# Antibody replacements against the iron donor protein CyaY

The target was the iron donor protein CyaY from the Rickettsiales endosymbiont of Stachyamoeba lipophora.

Target sequence: MQMNVIAKAKEEIEVLFDLIDAYDEYEVDLTQGILYIETDFGSYVINVHEVMQELWVSSPKTGAHHFKFDIIQQQWITAKNKELRELFTTELNIKF

Starting antibody Fv, with heavy chain (HC) and light chain (LC) each numbered sequentially: VH: EVQLVQSGAEVKKPGESLKISCKGSGYTLTYSSSGWVRQMPGKGLEWMGIIKLKSGSTRYSPSFQGQVTISADKSISTAYLQWSSLKASDTAMYYCARTNGEPKNFGFWGQGTLVTVSS VL: DIQMTQSPSSLSASVGDRVTITCRASQSVLFLLNWYQQKPGKAPKLLIYAADDLQSGVPSRFSGSGSGTDFTLTISSLQPEDFATYYCQQARRGPLTFGQGTKVEVK

Predicted structure:
Amino acid sequence: MQMNVIAKAKEEIEVLFDLIDAYDEYEVDLTQGILYIETDFGSYVINVHEVMQELWVSSPKTGAHHFKFDIIQQQWITAKNKELRELFTTELNIKF
Amino acid sequence: EVQLVQSGAEVKKPGESLKISCKGSGYTLTYSSSGWVRQMPGKGLEWMGIIKLKSGSTRYSPSFQGQVTISADKSISTAYLQWSSLKASDTAMYYCARTNGEPKNFGFWGQGTLVTVSS
Amino acid sequence: DIQMTQSPSSLSASVGDRVTITCRASQSVLFLLNWYQQKPGKAPKLLIYAADDLQSGVPSRFSGSGSGTDFTLTISSLQPEDFATYYCQQARRGPLTFGQGTKVEVK
């Protein structure tokens, strides 16, 4: 199976945009491939790092996170085994 | 109990302006969005646009972008739909609706405002 | 724009029947799919949100299922007050388009 990790990352950003935008509490903007989320407690910035083939998240609560795509689990995870969607469930209280 | 009360029916001529309102009461959610839906006689529902009441951020259907203005005054929990120049094809029922606090959906609806535009 | 196609456009049914209405999106809307009921001369009423979550006050005979592009509204045992027009609506991307409607009529 051939996997385009950058395409997967761009798809995940679009999913995050659409799901987080569905909540009235947050203001989201997707401009030039960078997702911005404004909250009452600060701003998130999410982008694809093409050289590293990673999803990078800057959280106002927990700082920087670098996610790699795990082909077996079909999940974005950090080196410390934190899962991307769980980060947003925990910090933004949204449903996936 | 959440209630959305819309302004009364309107009979207008082409070229006239119009601003209709939707006042909410009994609403306890910190965040909500107010939307507008058109229903032409005998037809289905058409989403026109939405405004987040806290920020004033608006989004329009491409079919209505530039044709109407959606606005709100959150101090009186009221949303507005406005035309600068009505057309006969604007004859329809116009509903306001508000989100229920979960992923975007219209949990609460006004009674509708019938707008009739004829020469 | 994401187009929503309902099937059937109309149906005739009797009280007690199981009624199934489908809604297909032109592209994935994830789980962001709502169902509404509308009776003549009345505003629409939310039945189901997020594909399968029942709105408060809606009878449990109504249920929703599906994800992605294919969704179903089911009425397990049709009641006299359920004769109405039903609309799906996608909530993933603006414009938040409605299906064309399904009219449920007395047989």

All structures and binding outcomes here were predicted by computer rather than measured.

## Trial 1: HC T99A

HC Thr99, in CDR-H3, rested against target Asp24 and hydrogen-bonded to it. With T99A, predicted binding fell sharply from that of the starting design, which was kept.

Alanine made no lasting contact, and HC Tyr31 also lost its contacts with target Glu25 and Asp40. The threonine hydroxyl probably anchored Asp24 in a way a methyl group could not.

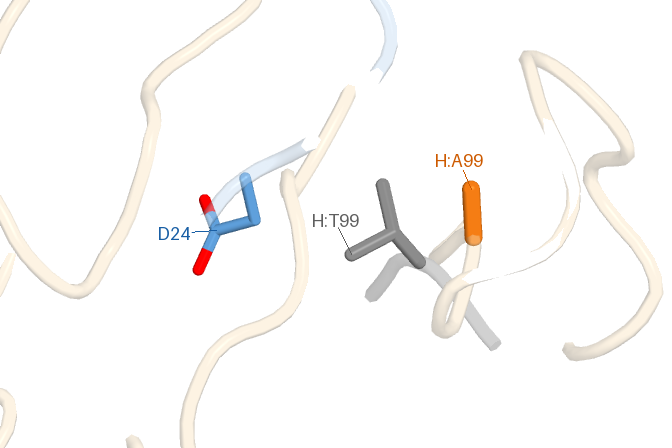
HC T99A beside target Asp24, with the old side chain in gray, the new one in orange and the target in blue. Dashes in these pictures mark polar contacts in a single prediction; the text goes by what most predictions agree on, which may be fewer bonds.

## Trial 2: HC P103G

HC Pro103, also in CDR-H3, lay against target Tyr23. According to the model, P103G likely weakened binding, and it was dropped.

Glycine only grazed target Ala22 and Tyr23. Losing proline's ring removed a nonpolar surface and may also have loosened the loop.

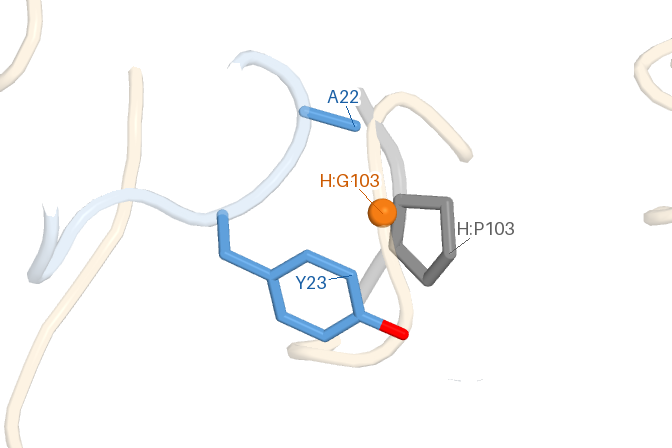
HC P103G with target Ala22 and Tyr23.

## Trial 3: HC S57R

HC Ser57, in CDR-H2, just brushed Glu27 on a target strand. Predicted binding held about level with S57R, so serine stayed.

Arginine formed a salt bridge with Glu27. Its benefit may have been canceled by the cost of ordering a long side chain and displacing water from both charges.

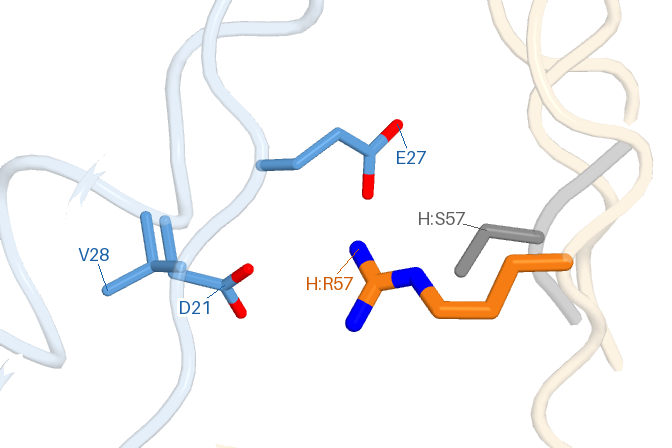
HC S57R with target Asp21, Glu27 and Val28.

## Trial 4: HC E102G

HC Glu102, in CDR-H3, had only glancing contact with target Ala22. The computed verdict on E102G was favorable, and this became the best design so far.

Glycine merely skimmed target Ala22 and Tyr23, so contacts did not explain the gain. Removing a negative charge near an acidic surface could have helped, as could greater backbone freedom.

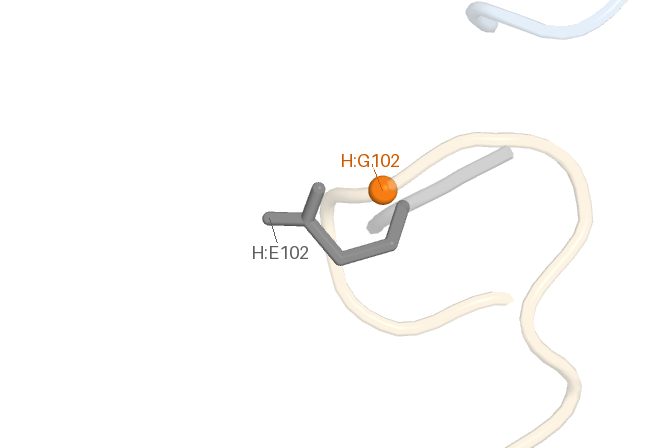
HC E102G, with no target residue near enough to be drawn.

## Trial 5: HC K104R

HC Lys104, in CDR-H3, sat against target Ala22, and their backbones shared a hydrogen bond. K104R was predicted to raise affinity over the best design so far and was carried forward.

Arginine kept both contacts and added a salt bridge to target Asp21. Since lysine is also positive, the advantage probably came from the reach and geometry of arginine's guanidinium group.

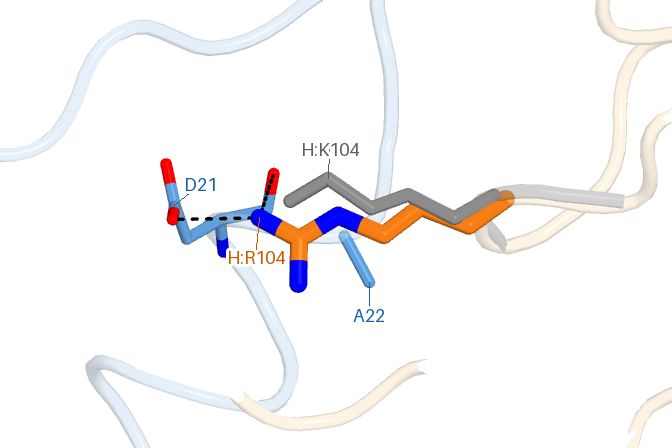
HC K104R with target Asp21 and Ala22.

## Trial 6: LC F31I

LC Phe31, in CDR-L1, nestled against Leu19 on the target helix and Lys95 and Phe96 at the end of the target chain. With F31I, modelled binding went up, and the replacement was kept.

Isoleucine touched the same residues. LC Asp53 gained close contact with target Lys95, while HC Ser55 lost its hydrogen bond to target Glu27. A smaller, branched side chain may have fitted this patch better, though the contacts alone did not settle it.

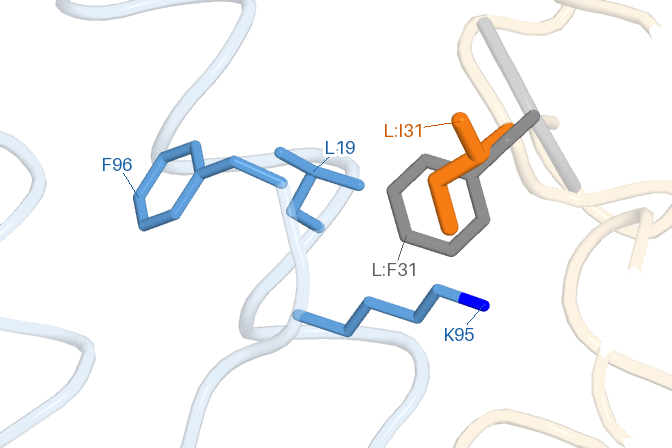
LC F31I with target Leu19, Lys95 and Phe96.

## Trial 7: LC D53T

LC Asp53, in CDR-L2, leaned on target Lys95 and formed a salt bridge with it. The model suggested that D53T had little effect on binding, and it was not adopted.

Threonine scarcely reached Lys95, and the backbone of LC Ala50 lost its hydrogen bond to that residue. Neighboring LC Asp52 still paired with the lysine, which may have cushioned the loss.

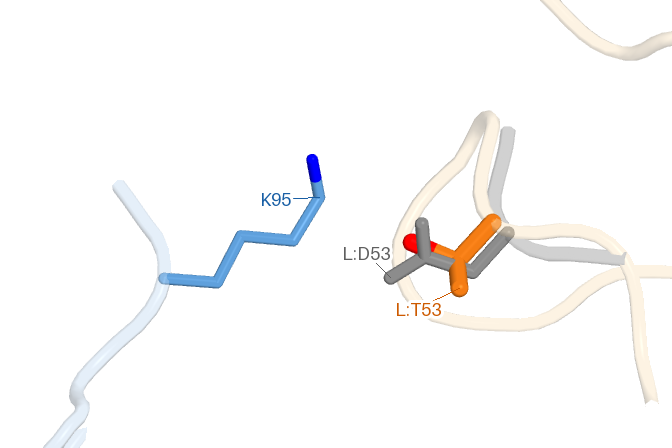
LC D53T with target Lys95.

## Trial 8: HC R104F

HC Arg104 had a salt bridge to target Asp21 alongside its contacts with Ala22. Under R104F, predicted binding worsened against the best design so far, so arginine remained.

Phenylalanine preserved the Ala22 contacts, backbone hydrogen bond included, but could not pair with Asp21. Together with the lysine result, this suggested that the salt bridge was what set arginine apart.

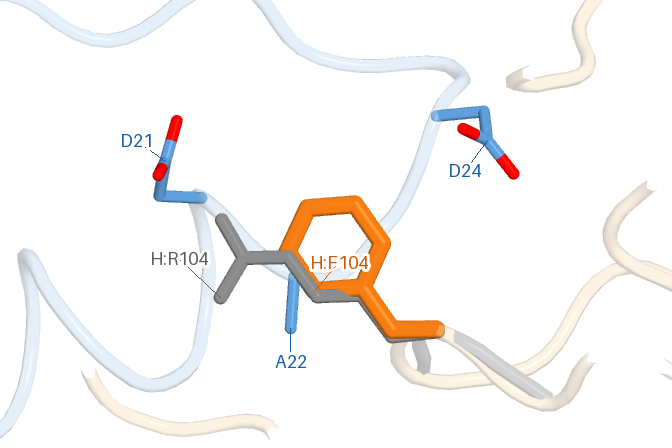
HC R104F with target Asp21, Ala22 and Asp24.

## Trial 9: LC D53M

LC Asp53 still offered target Lys95 both close contact and an opposite charge. For D53M, the computed verdict was neutral, and aspartate stayed.

Methionine lay against Lys95 without a salt bridge, while LC Ile31 lost its contact with that lysine and LC Ala50 its hydrogen bond. As with threonine, the charge here appeared dispensable.

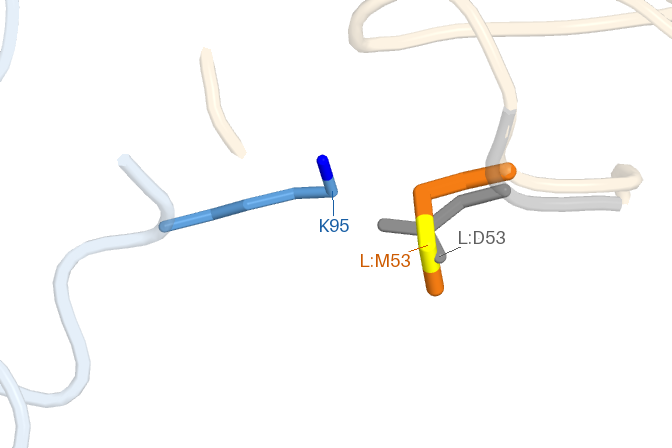
LC D53M with target Lys95.

## Trial 10: HC P103L

HC Pro103, now following a glycine, still rested on target Tyr23. P103L was predicted to reduce affinity and was set aside.

Leucine contacted both target Ala22 and Tyr23, and new hydrogen bonds appeared, including one between the backbones of HC Gly102 and target Asp24. The added contacts did not explain the decline. Since glycine had also fared worse, proline's hold on the loop's shape probably mattered more than bulk.

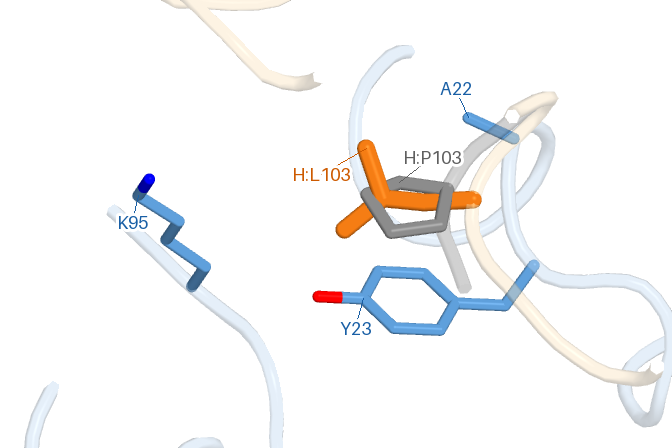
HC P103L with target Ala22, Tyr23 and Lys95.

## Trial 11: LC D52V

LC Asp52, in CDR-L2, made its own salt bridge to target Lys95. With D52V, modelled binding was essentially flat, and the best design so far stood.

Valine had no persistent contact. LC Ala50 also let go of target Lys95, and LC Ile31 of target Leu19. The remaining LC Asp53 may have been enough to satisfy the lysine.

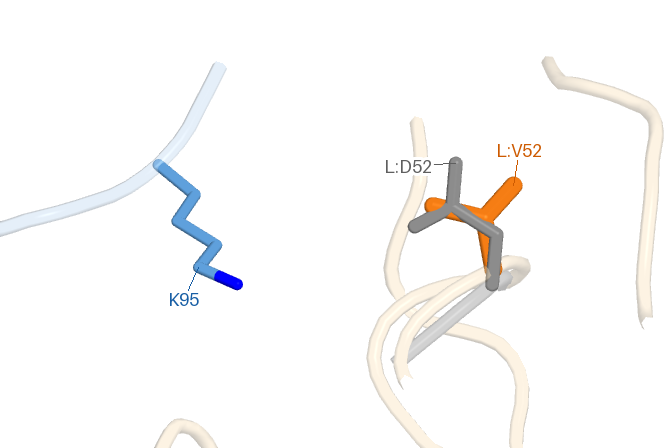
LC D52V with target Lys95.

## Trial 12: LC R93F

LC Arg93, in CDR-L3, formed salt bridges with Glu14 and Asp18 on the target helix. Going by the model, R93F likely left binding about the same, and it was not kept.

Phenylalanine gave up both bridges and only brushed Asp18. Those pairings may have been worth little, perhaps because LC Arg92 also engaged Asp18.

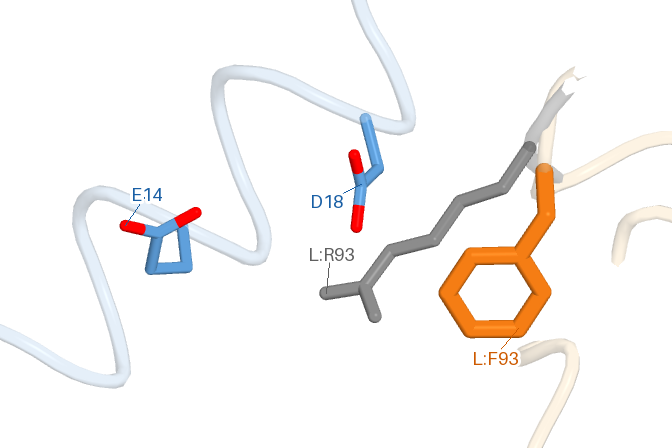
LC R93F with target Glu14 and Asp18.

## Trial 13: LC R93G

The next replacement, R93G, removed the LC Arg93 side chain that bridged target Glu14 and Asp18. Predicted binding held, and the design was left unchanged.

Glycine made no sustained contact. With arginine, phenylalanine and glycine faring alike, neither charge nor size seemed important here.

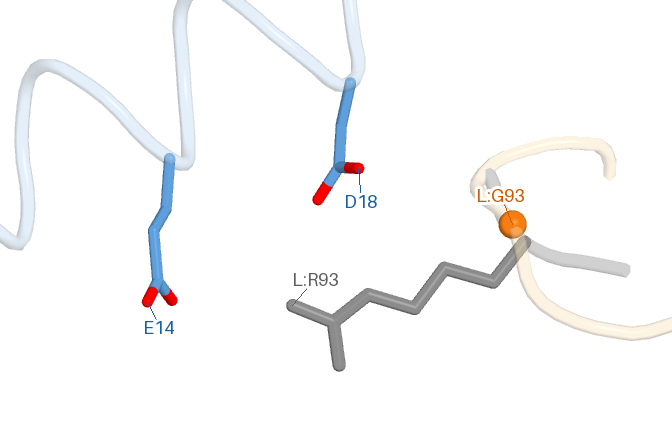
LC R93G with target Glu14 and Asp18.

## Trial 14: LC L32F

LC Leu32, in CDR-L1, was tucked against Leu19 and Ala22 on the target helix. The computed verdict on L32F was strongly unfavorable, and leucine was retained.

Phenylalanine kept contact with Leu19 but lost Ala22. Its neighbors slipped too, LC Leu30 from target Val15 and LC Ile31 from target Leu19. The rigid ring was probably too bulky and disturbed the surrounding hydrophobic patch.

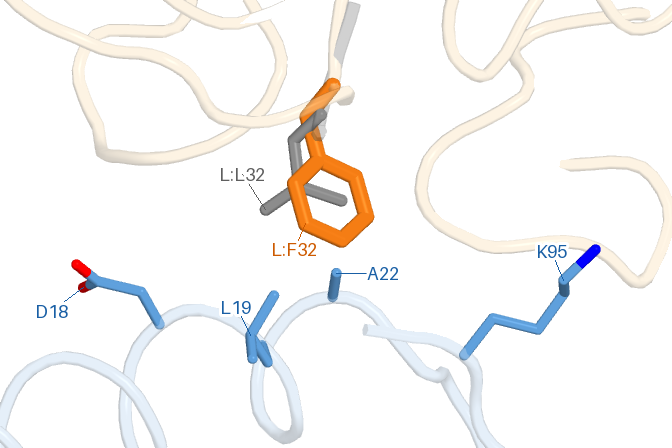
LC L32F with target Asp18, Leu19, Ala22 and Lys95.

## Trial 15: HC K52Y

HC Lys52, in CDR-H2, formed a salt bridge with target Asp21 and a hydrogen bond to the backbone of target Tyr26. K52Y was predicted to be roughly neutral for affinity, so lysine stayed.

Tyrosine lost both interactions and only grazed target Asp24. HC Arg59 and Arg104 also paired with Asp21, which may have made the lysine redundant.

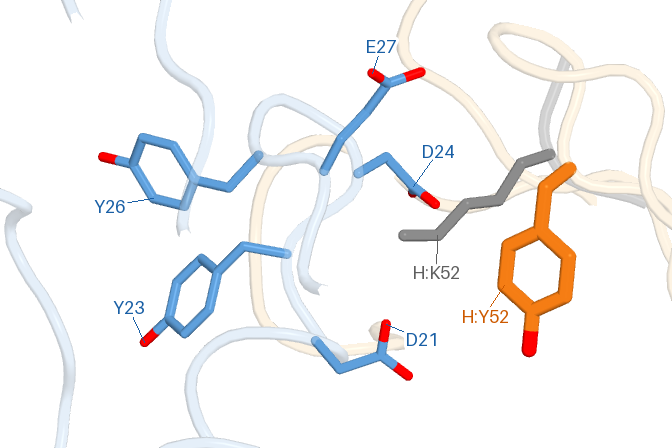
HC K52Y with target Asp21, Tyr23, Asp24, Tyr26 and Glu27.

## The overall best design

The best design combined HC E102G, HC K104R and LC F31I. Its predicted binding was far better than that of the starting design, and its interface was modelled with confidence.

Final sequence: VH: EVQLVQSGAEVKKPGESLKISCKGSGYTLTYSSSGWVRQMPGKGLEWMGIIKLKSGSTRYSPSFQGQVTISADKSISTAYLQWSSLKASDTAMYYCARTNGGPRNFGFWGQGTLVTVSS VL: DIQMTQSPSSLSASVGDRVTITCRASQSVLILLNWYQQKPGKAPKLLIYAADDLQSGVPSRFSGSGSGTDFTLTISSLQPEDFATYYCQQARRGPLTFGQGTKVEVK

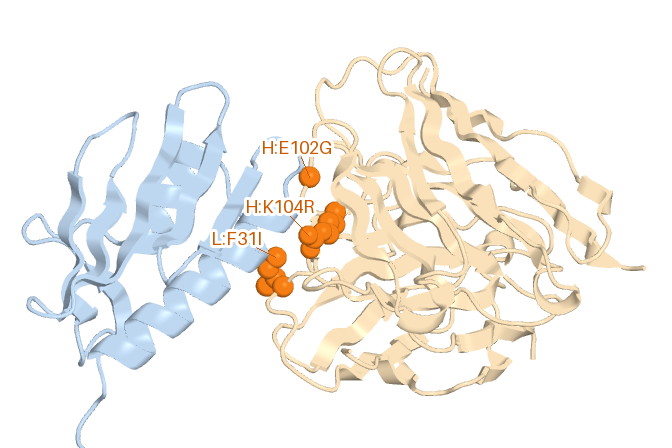
The final complex, with the target in pale blue, the antibody in pale orange and the side chains that differ from the start as orange spheres.

## What this target wants from a binder

Around target Asp21 to Asp24, the predictions favored a precise CDR-H3: threonine at HC 99 to hydrogen-bond with Asp24, proline at HC 103 against Tyr23, arginine at HC 104 to pair with Asp21, and glycine rather than glutamate at HC 102. Alanine at HC 99, glycine or leucine at HC 103 and phenylalanine at HC 104 all cost predicted binding.

On the patch formed by target Leu19, Ala22 and Phe96, they favored aliphatic side chains, with isoleucine at LC 31 and leucine at LC 32. Phenylalanine was the poorer choice at both, especially LC 32.

Other charged contacts were more forgiving. Adding a salt bridge at HC 57, or replacing HC Lys52, LC Asp52, LC Asp53 or LC Arg93 one at a time, hardly moved predicted binding. On this acidic target, the predictions favored a close fit and well-placed polar partners over simply adding salt bridges.